A proline at the start of a helix marks this site: in the starting model, the binder's CDR2 loop crowds around its ring. The target is a DUF3775 domain-containing protein from Bacillus, possibly a single domain of it, and the binder is a nanobody. All structures and binding outcomes here are computational estimates, and none has been measured.

Target: MLGEMNVILKGVIKLARDRRLFYEQLDKGDSGSSPQDIIDFSKSPEGQELAKKEELLENYLKELDFDTVKNIQTIMYLGRDKDYNKEDTPEEIYRKEREYFDSQGWNSQDIEINKIVEKAPLDKYLEDGLEILKITTLK

Starting nanobody: EVQLVESGGGLVQPGRSLTLSCAASGSISSTTPMGWYRQAPGKQRELVAAIVGDRAAYADSVKGRFTISRDNAKNSIYLQMNSLRPEDTALYYCARYAGFFLLPHYWGQGTQVTVSS

Predicted structure:
Amino acid sequence: MLGEMNVILKGVIKLARDRRLFYEQLDKGDSGSSPQDIIDFSKSPEGQELAKKEELLENYLKELDFDTVKNIQTIMYLGRDKDYNKEDTPEEIYRKEREYFDSQGWNSQDIEINKIVEKAPLDKYLEDGLEILKITTLK
Amino acid sequence: EVQLVESGGGLVQPGRSLTLSCAASGSISSTTPMGWYRQAPGKQRELVAAIVGDRAAYADSVKGRFTISRDNAKNSIYLQMNSLRPEDTALYYCARYAGFFLLPHYWGQGTQVTVSS
Repeated sequence: MLGEMNVILKGVIKLARDRRLFYEQLDKGDSGSSPQDIIDFSKSPEGQELAKKEELLENYLKELDFDTVKNIQTIMYLGRDKDYNKEDTPEEIYRKEREYFDSQGWNSQDIEINKIVEKAPLDKYLEDGLEILKITTLK
Repeated sequence: EVQLVESGGGLVQPGRSLTLSCAASGSISSTTPMGWYRQAPGKQRELVAAIVGDRAAYADSVKGRFTISRDNAKNSIYLQMNSLRPEDTALYYCARYAGFFLLPHYWGQGTQVTVSS
């Protein structure tokens, strides 16, 4: 379980990091404030490259089984919110966080993937979550 | 939380008109950017129309022929397509933007428009 998740998380983190670093180097100006700005960006070489990076991340996640997507989302929110009992073991931290989300219910896999893809900075949230859980990805 | 459902596609002759509809299952703000994308076989999805509030913009290929509109009471957007051409044949997607990365993050499943004689 954890070994397979190591490889998967390394892949998600790499794709998320590539997208974020590309995005952060763009000259954004007033981008996204008007419908013409949206049209212009979508046609630009930069906009098309960003869309390809997003598709790579989306497609990677879409090929995973739903339980794996739930694990990734759990780790992501753990890393973003850092709301856990520091006296718990890593195993207890993960179990409690996952049980919380299970109890709230899950939307469809596509909706849960969208929640992952829209997070910024996704790679940093995942890295922080792995640090809390003492999970090492060989990077 | 938000699902988008497109409808109104079909087979039409060149020069005719169609109206596509997109209903959102969740609440959308009138200021949330939305758009219509299309994808022809073997091509990448392209944005053809975008709307923010009551302001709209269009790709050059459809300007003057297509009109995007929003009905906030019905939680819906529309694409009026006039003077249809065979090159407008595509799967049409409604999309909602998240406001960062300048890309939409929510998509419908698409509705097929086929323009042929």

Numbering runs sequentially along each chain, without an antibody scheme. Initially, CDR2 and nearby binder residues cover the target's Pro35, Ile38 and Ile39, while CDR3 reaches its Tyr23, Phe41, Glu54 and Glu118. Each round alters the parent, the best nanobody so far, and is judged against it.

## Round 1: Phe100 and Phe101

With arginine in place of Phe100 and tryptophan in place of Phe101, both in CDR3, the design ranks about the same. Position 100 trades packing against the target's Ala120 for a backbone hydrogen bond with its Tyr23. Trp101 keeps the old ring's partners and adds the target's Arg20, without net benefit. Neither swap is kept.

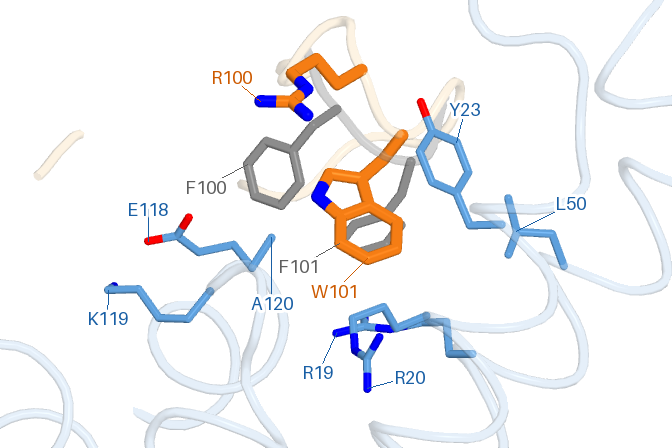
Arginine in place of Phe100 and tryptophan in place of Phe101, with old side chains gray, new ones orange, and target residues including Arg20, Tyr23 and Ala120 blue. In every panel, a dashed line is a polar contact in that particular model; the text follows the consensus of the predictions, so the two can differ.

## Round 2: Phe100 and Pro104

CDR3 takes tyrosine in place of Phe100 and asparagine in place of Pro104, and the modelled interface improves. Phe100 rested on the target's Ala120; Tyr100 also meets its Arg19, Arg20 and Tyr23, partly polar surroundings that plausibly suit a hydroxyl-bearing ring. Position 104 stays peripheral.

Elsewhere, the binder's Arg96 gains a salt bridge to the target's Glu118, while its Tyr97 and Leu103 lose some packing. The credit cannot be divided, and both swaps enter the new parent.

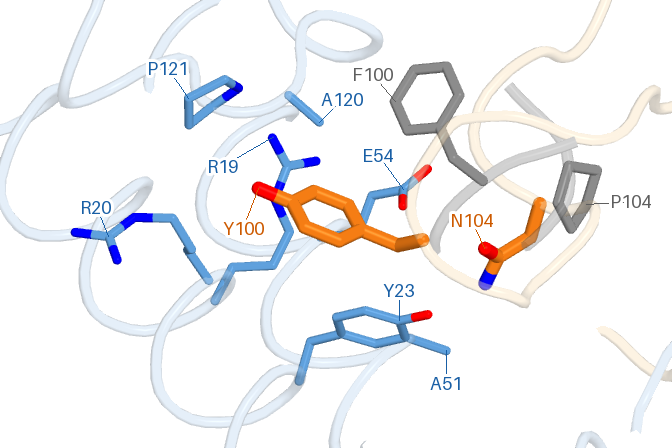
Tyrosine in place of Phe100 and asparagine in place of Pro104, with the target's Arg19, Arg20, Tyr23, Glu54 and Ala120.

## Round 3: Phe101 and His105

Glycine in place of Phe101, together with serine in place of His105, is predicted to be harmless. Glycine gives up most of the ring's contact with the target's Tyr23, Gly32 and Phe41. Position 105 exchanges a hydrogen bond to the target's Glu54 for a backbone one with its Asn114. Both rings appear dispensable, but the parent stays.

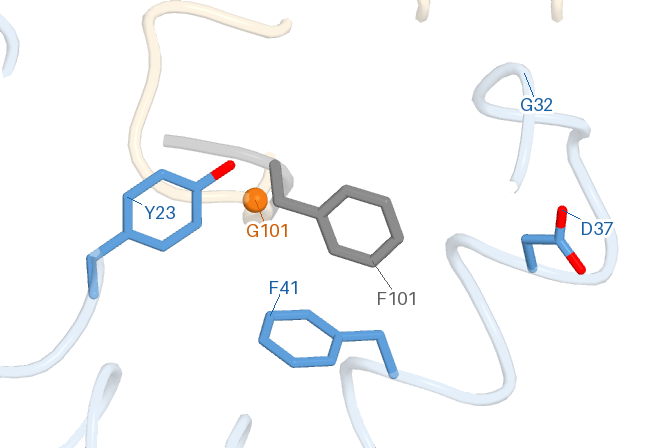
Glycine in place of Phe101, with the target's Tyr23, Gly32 and Phe41.

## Round 4: Arg55 and Gly99

With leucine in place of Arg55 in CDR2 and alanine in place of Gly99 in CDR3, the design ranks far worse. In the parent, Arg55 leans on the target's Pro35 and Gly99 grazes its Ala120. The variant cannot be placed reliably, so its contacts cannot tell us which swap is responsible.

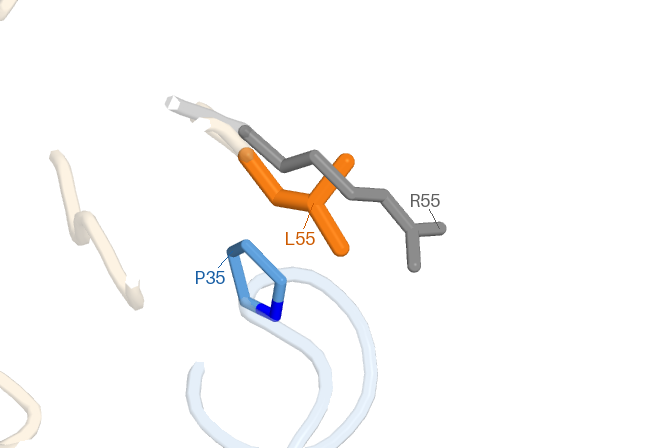
Leucine in place of Arg55, overlaid on the parent's pose beside the target's Pro35.

## Round 5: Ile51

Tyrosine in place of Ile51, in CDR2, leaves the ranking essentially unchanged. Either residue only skims the target's Pro35, so the larger ring seems to have little to grip. The binder's Tyr100 loses touch with the target's Arg20, and the parent is retained.

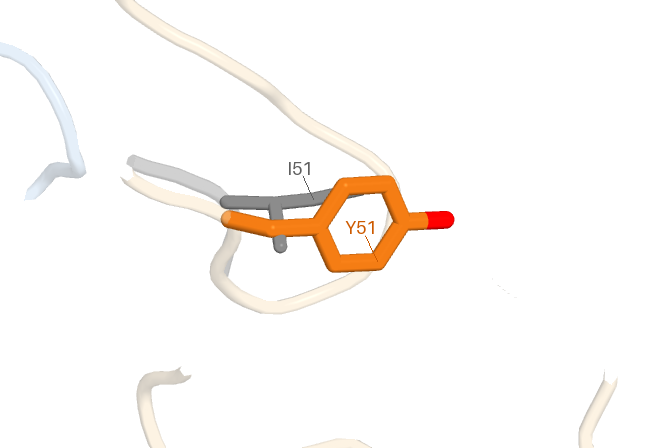
Tyrosine in place of Ile51, with no target residue near enough to draw.

## Round 6: Leu102 and Tyr106

Valine in place of Leu102 and lysine in place of Tyr106 make little predicted difference. The shorter valine lets go of the target's Phe41 and Leu50. Lysine merely brushes the target's Asn114, where tyrosine lay against both it and Glu118. Renewed contact between the binder's Tyr97 and the target's Ile38 may compensate. Neither swap carries forward.

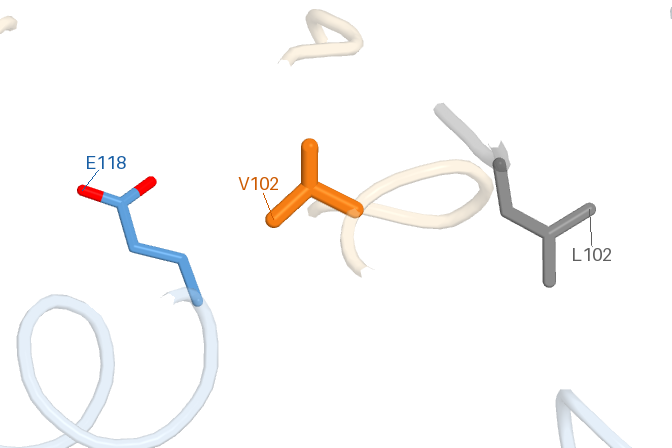
Valine in place of Leu102, with the parent overlaid on the new pose and the target's Glu118.

## Round 7: Gly99

With proline in place of Gly99, the modelled interface holds steady, and the parent stands. Only a glancing contact with the target's Ala120 disappears. Tolerance of such a restrictive residue suggests that the Arg55 swap caused the trouble in round 4.

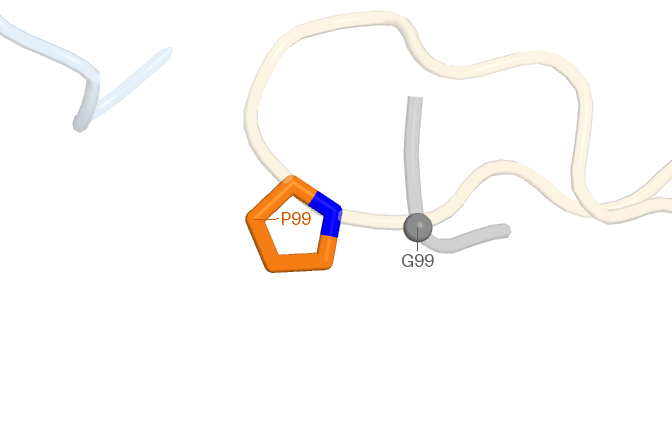
Proline in place of Gly99, with the parent overlaid on the new pose and no target residue in range.

## Round 8: Phe101 and Leu102

A design with tyrosine in place of Phe101 and phenylalanine in place of Leu102 ranks level with the parent and is set aside. Tyr101 makes only faint contact with the target's Tyr23 and Asp30. Phe102 keeps the target's Phe41 and trades its Leu50 for Ile38, apparently an even exchange of hydrophobic partners.

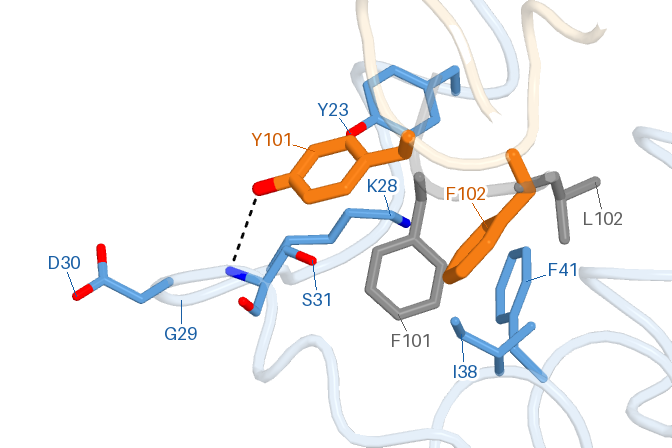
Tyrosine in place of Phe101 and phenylalanine in place of Leu102, with the target's Tyr23, Asp30, Ile38 and Phe41.

## Round 9: Asn104

Arginine in place of Asn104 is predicted to be neutral. Asparagine hardly reached the target, whereas arginine forms salt bridges with its Glu54 and Glu58 and rests on Val117. The binder's Phe101 also gains the target's Lys28, while Tyr100 loses the target's Arg20. These contacts do not readily explain the flat result, and Asn104 stays.

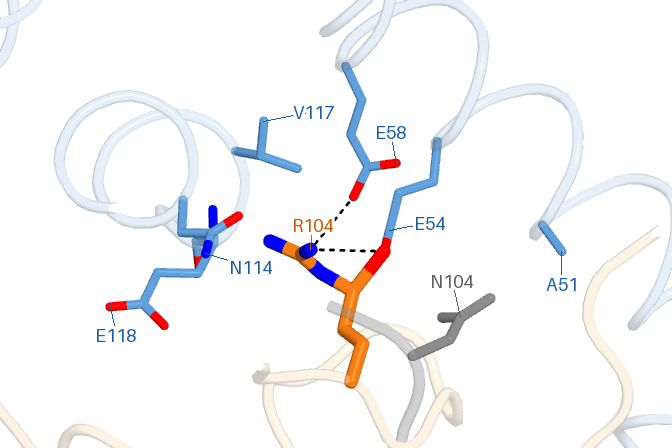
Arginine in place of Asn104, with the target's Glu54, Glu58 and Val117.

## Round 10: Arg55

With tryptophan in place of Arg55, the modelled interface deteriorates sharply. Arginine lay against the target's Pro35, but the variant finds no dependable binding position. Both hydrophobic replacements now accompany this result, hinting that arginine's charge or flexible reach matters, although the proline contact alone does not explain why.

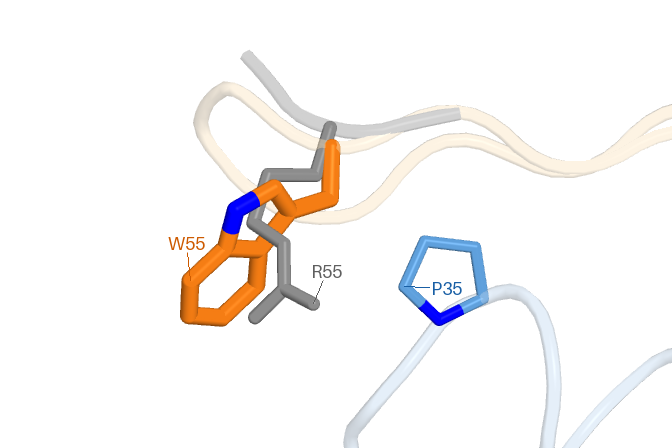
Tryptophan in place of Arg55, overlaid on the parent's pose beside the target's Pro35.

## Round 11: Leu103

Arginine in place of Leu103, in CDR3, is predicted to stabilize the complex and gives a new parent. Leucine sat against the target's Ile38. Arginine instead forms salt bridges with the target's Glu54 and Glu58, hydrogen-bonds to its Asn114, and lies along Val117 and Glu118. A long, positively charged side chain seems well matched to this acidic patch.

Nearby, the binder's Leu102 moves from the target's Phe41 to Ile38, and the binder's Tyr106 picks up the target's Asp110.

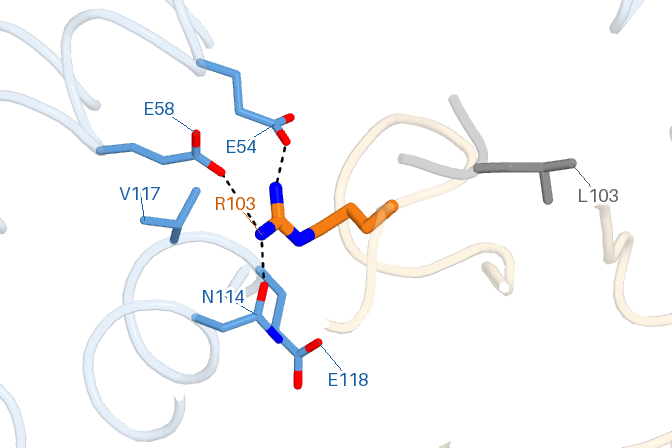
Arginine in place of Leu103, with the previous binder overlaid on the new pose and the target's Glu54, Glu58 and Asn114.

## Round 12: Arg103

Lysine in place of Arg103 ranks worse. It keeps the salt bridge to the target's Glu54 but loses the links to Glu58, Asn114 and Val117. Charge alone appears insufficient: arginine's broad guanidinium group can engage several partners more readily than lysine's single amine. Arg103 remains.

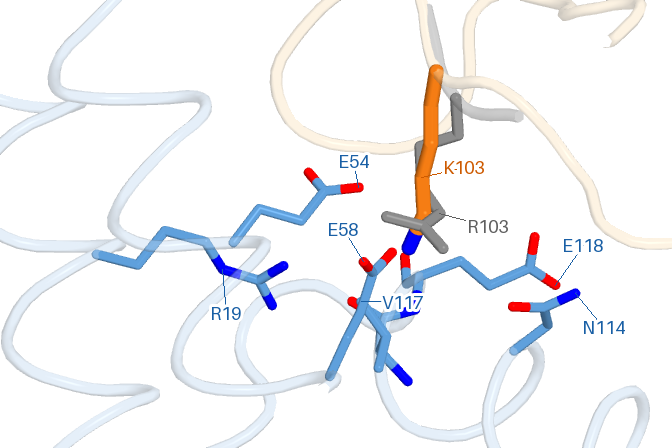
Lysine in place of Arg103, with the target's Glu54, Glu58 and Asn114.

## Round 13: Tyr100

Threonine in place of Tyr100 is predicted to be harmful. It hydrogen-bonds to the target's Tyr23 but gives up the ring's packing across Arg19, Arg20, Tyr23 and Ala120. The pose shifts, and despite some new packing, the binder's Arg96 and Arg103 lose their salt bridges while its Arg45 nears the target's like-charged Lys62. The ring, which is retained, may help position the whole loop.

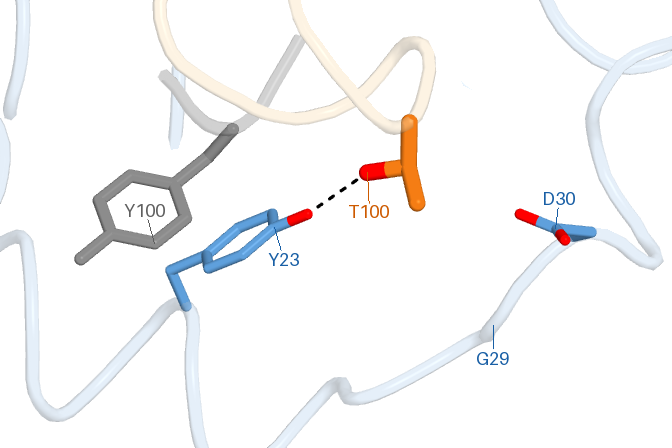
Threonine in place of Tyr100, with the parent overlaid on the new pose and the target's Tyr23, Gly29 and Asp30.

## Round 14: Tyr58

With valine in place of Tyr58 in CDR2, the design ranks better and becomes the parent. Tyrosine grazed the target's Ile39, and valine just brushes Ile39 and Gln36, which hardly explains the gain. The effect may be indirect, since the binder's framework residue Trp107 acquires a hydrogen bond to the target's Glu58.

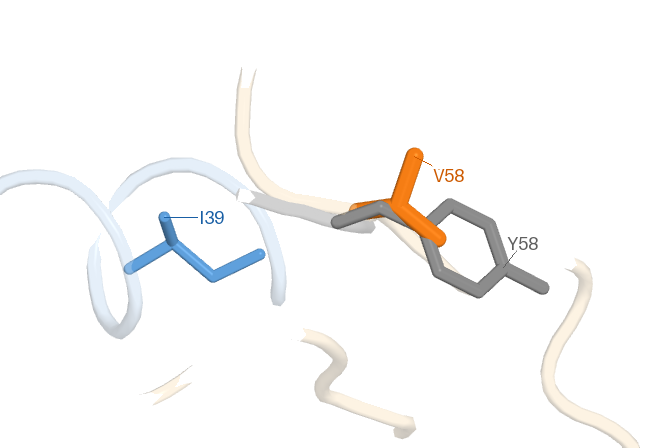
Valine in place of Tyr58, beside the target's Ile39.

## Round 15: Asn104

Glutamine in place of Asn104 is predicted to destabilize the complex and is dropped. A faint contact with the target's Asn114 vanishes, as does the bond from the binder's Trp107 to the target's Glu58. Arginine was tolerated here in an earlier parent, so a subtle loop rearrangement seems a likelier cause than length alone.

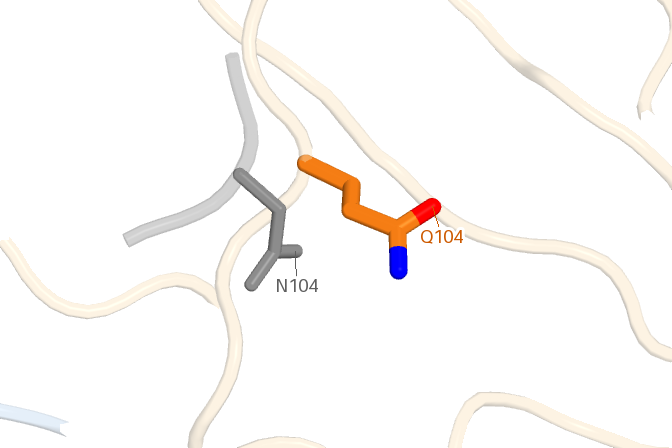
Glutamine in place of Asn104, with no target residue close enough to show.

## Round 16: Tyr97

With phenylalanine in place of Tyr97 in CDR3, the modelled interface deteriorates greatly. Tyrosine lightly touched the target's Tyr23; without the hydroxyl, the ring settles on its Ile38. The binder's Arg103 loses its hydrogen bond to the target's Asn114, and Tyr106 leaves the target's Ile111. The hydroxyl may help organize the loop, and Tyr97 stays.

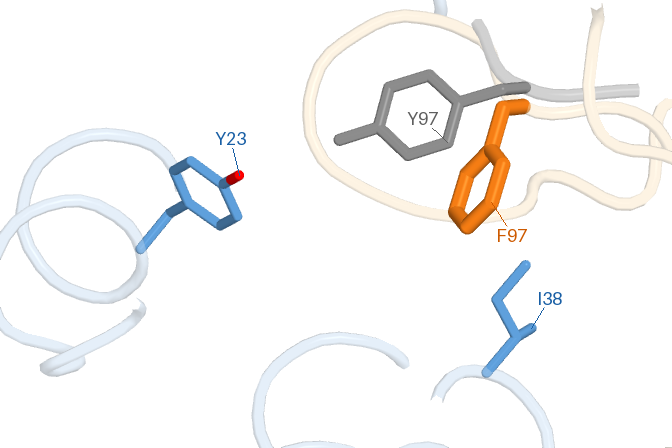
Phenylalanine in place of Tyr97, with the target's Tyr23 and Ile38.

## Round 17: Ala98

Tyrosine in place of Ala98 ranks far worse and is discarded. Both CDR3 side chains press against the target's Glu118, but the backbone-to-backbone hydrogen bond between that glutamate and the binder's Gly99 breaks. The bulky ring probably holds the main chains apart.

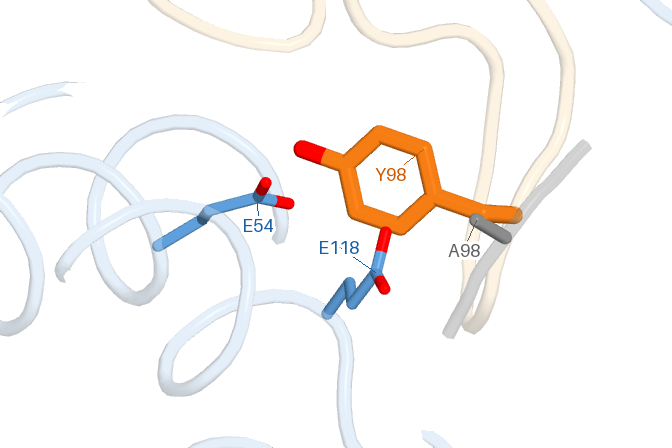
Tyrosine in place of Ala98, with the target's Glu54 and Glu118.

## What this target wants

The best design comes from round 14 and carries Val58, Tyr100, Arg103 and Asn104. It ranks far better than the start, with a confidently predicted interface.

Final nanobody: EVQLVESGGGLVQPGRSLTLSCAASGSISSTTPMGWYRQAPGKQRELVAAIVGDRAAVADSVKGRFTISRDNAKNSIYLQMNSLRPEDTALYYCARYAGYFLRNHYWGQGTQVTVSS

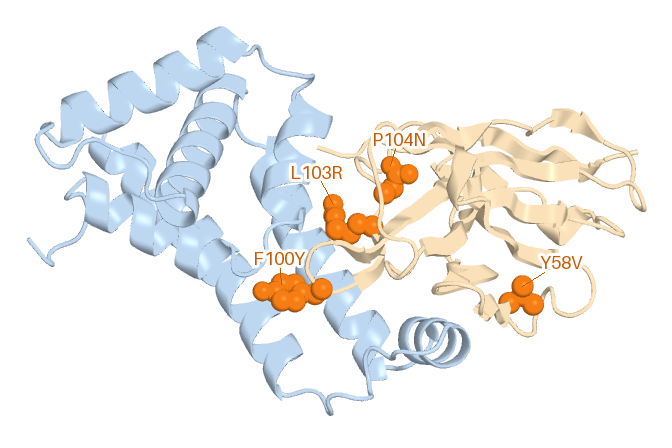
The final complex, with the target pale blue, the binder pale orange and side chains that differ from the start as orange spheres.

The predictions favor arginine at binder position 103, spanning the target's Glu54, Glu58 and Asn114, and an aromatic ring at 100, here tyrosine, against its Arg19, Arg20, Tyr23 and Ala120. The binder's Arg96, a small Ala98 and the Gly99 backbone engage the target's Glu118. Meanwhile, the binder's nonpolar Leu47, Ala50 and Val52, joined by Arg55, cover the target's Pro35, Ile38 and Ile39.

In the binder, the models also prefer valine to tyrosine at 58, while positions 51, 101 and 102 tolerate the swaps tried. They argue against hydrophobic replacements for Arg55, removing the Tyr97 hydroxyl, bulk at 98, threonine at 100, lysine at 103 and glutamine at 104.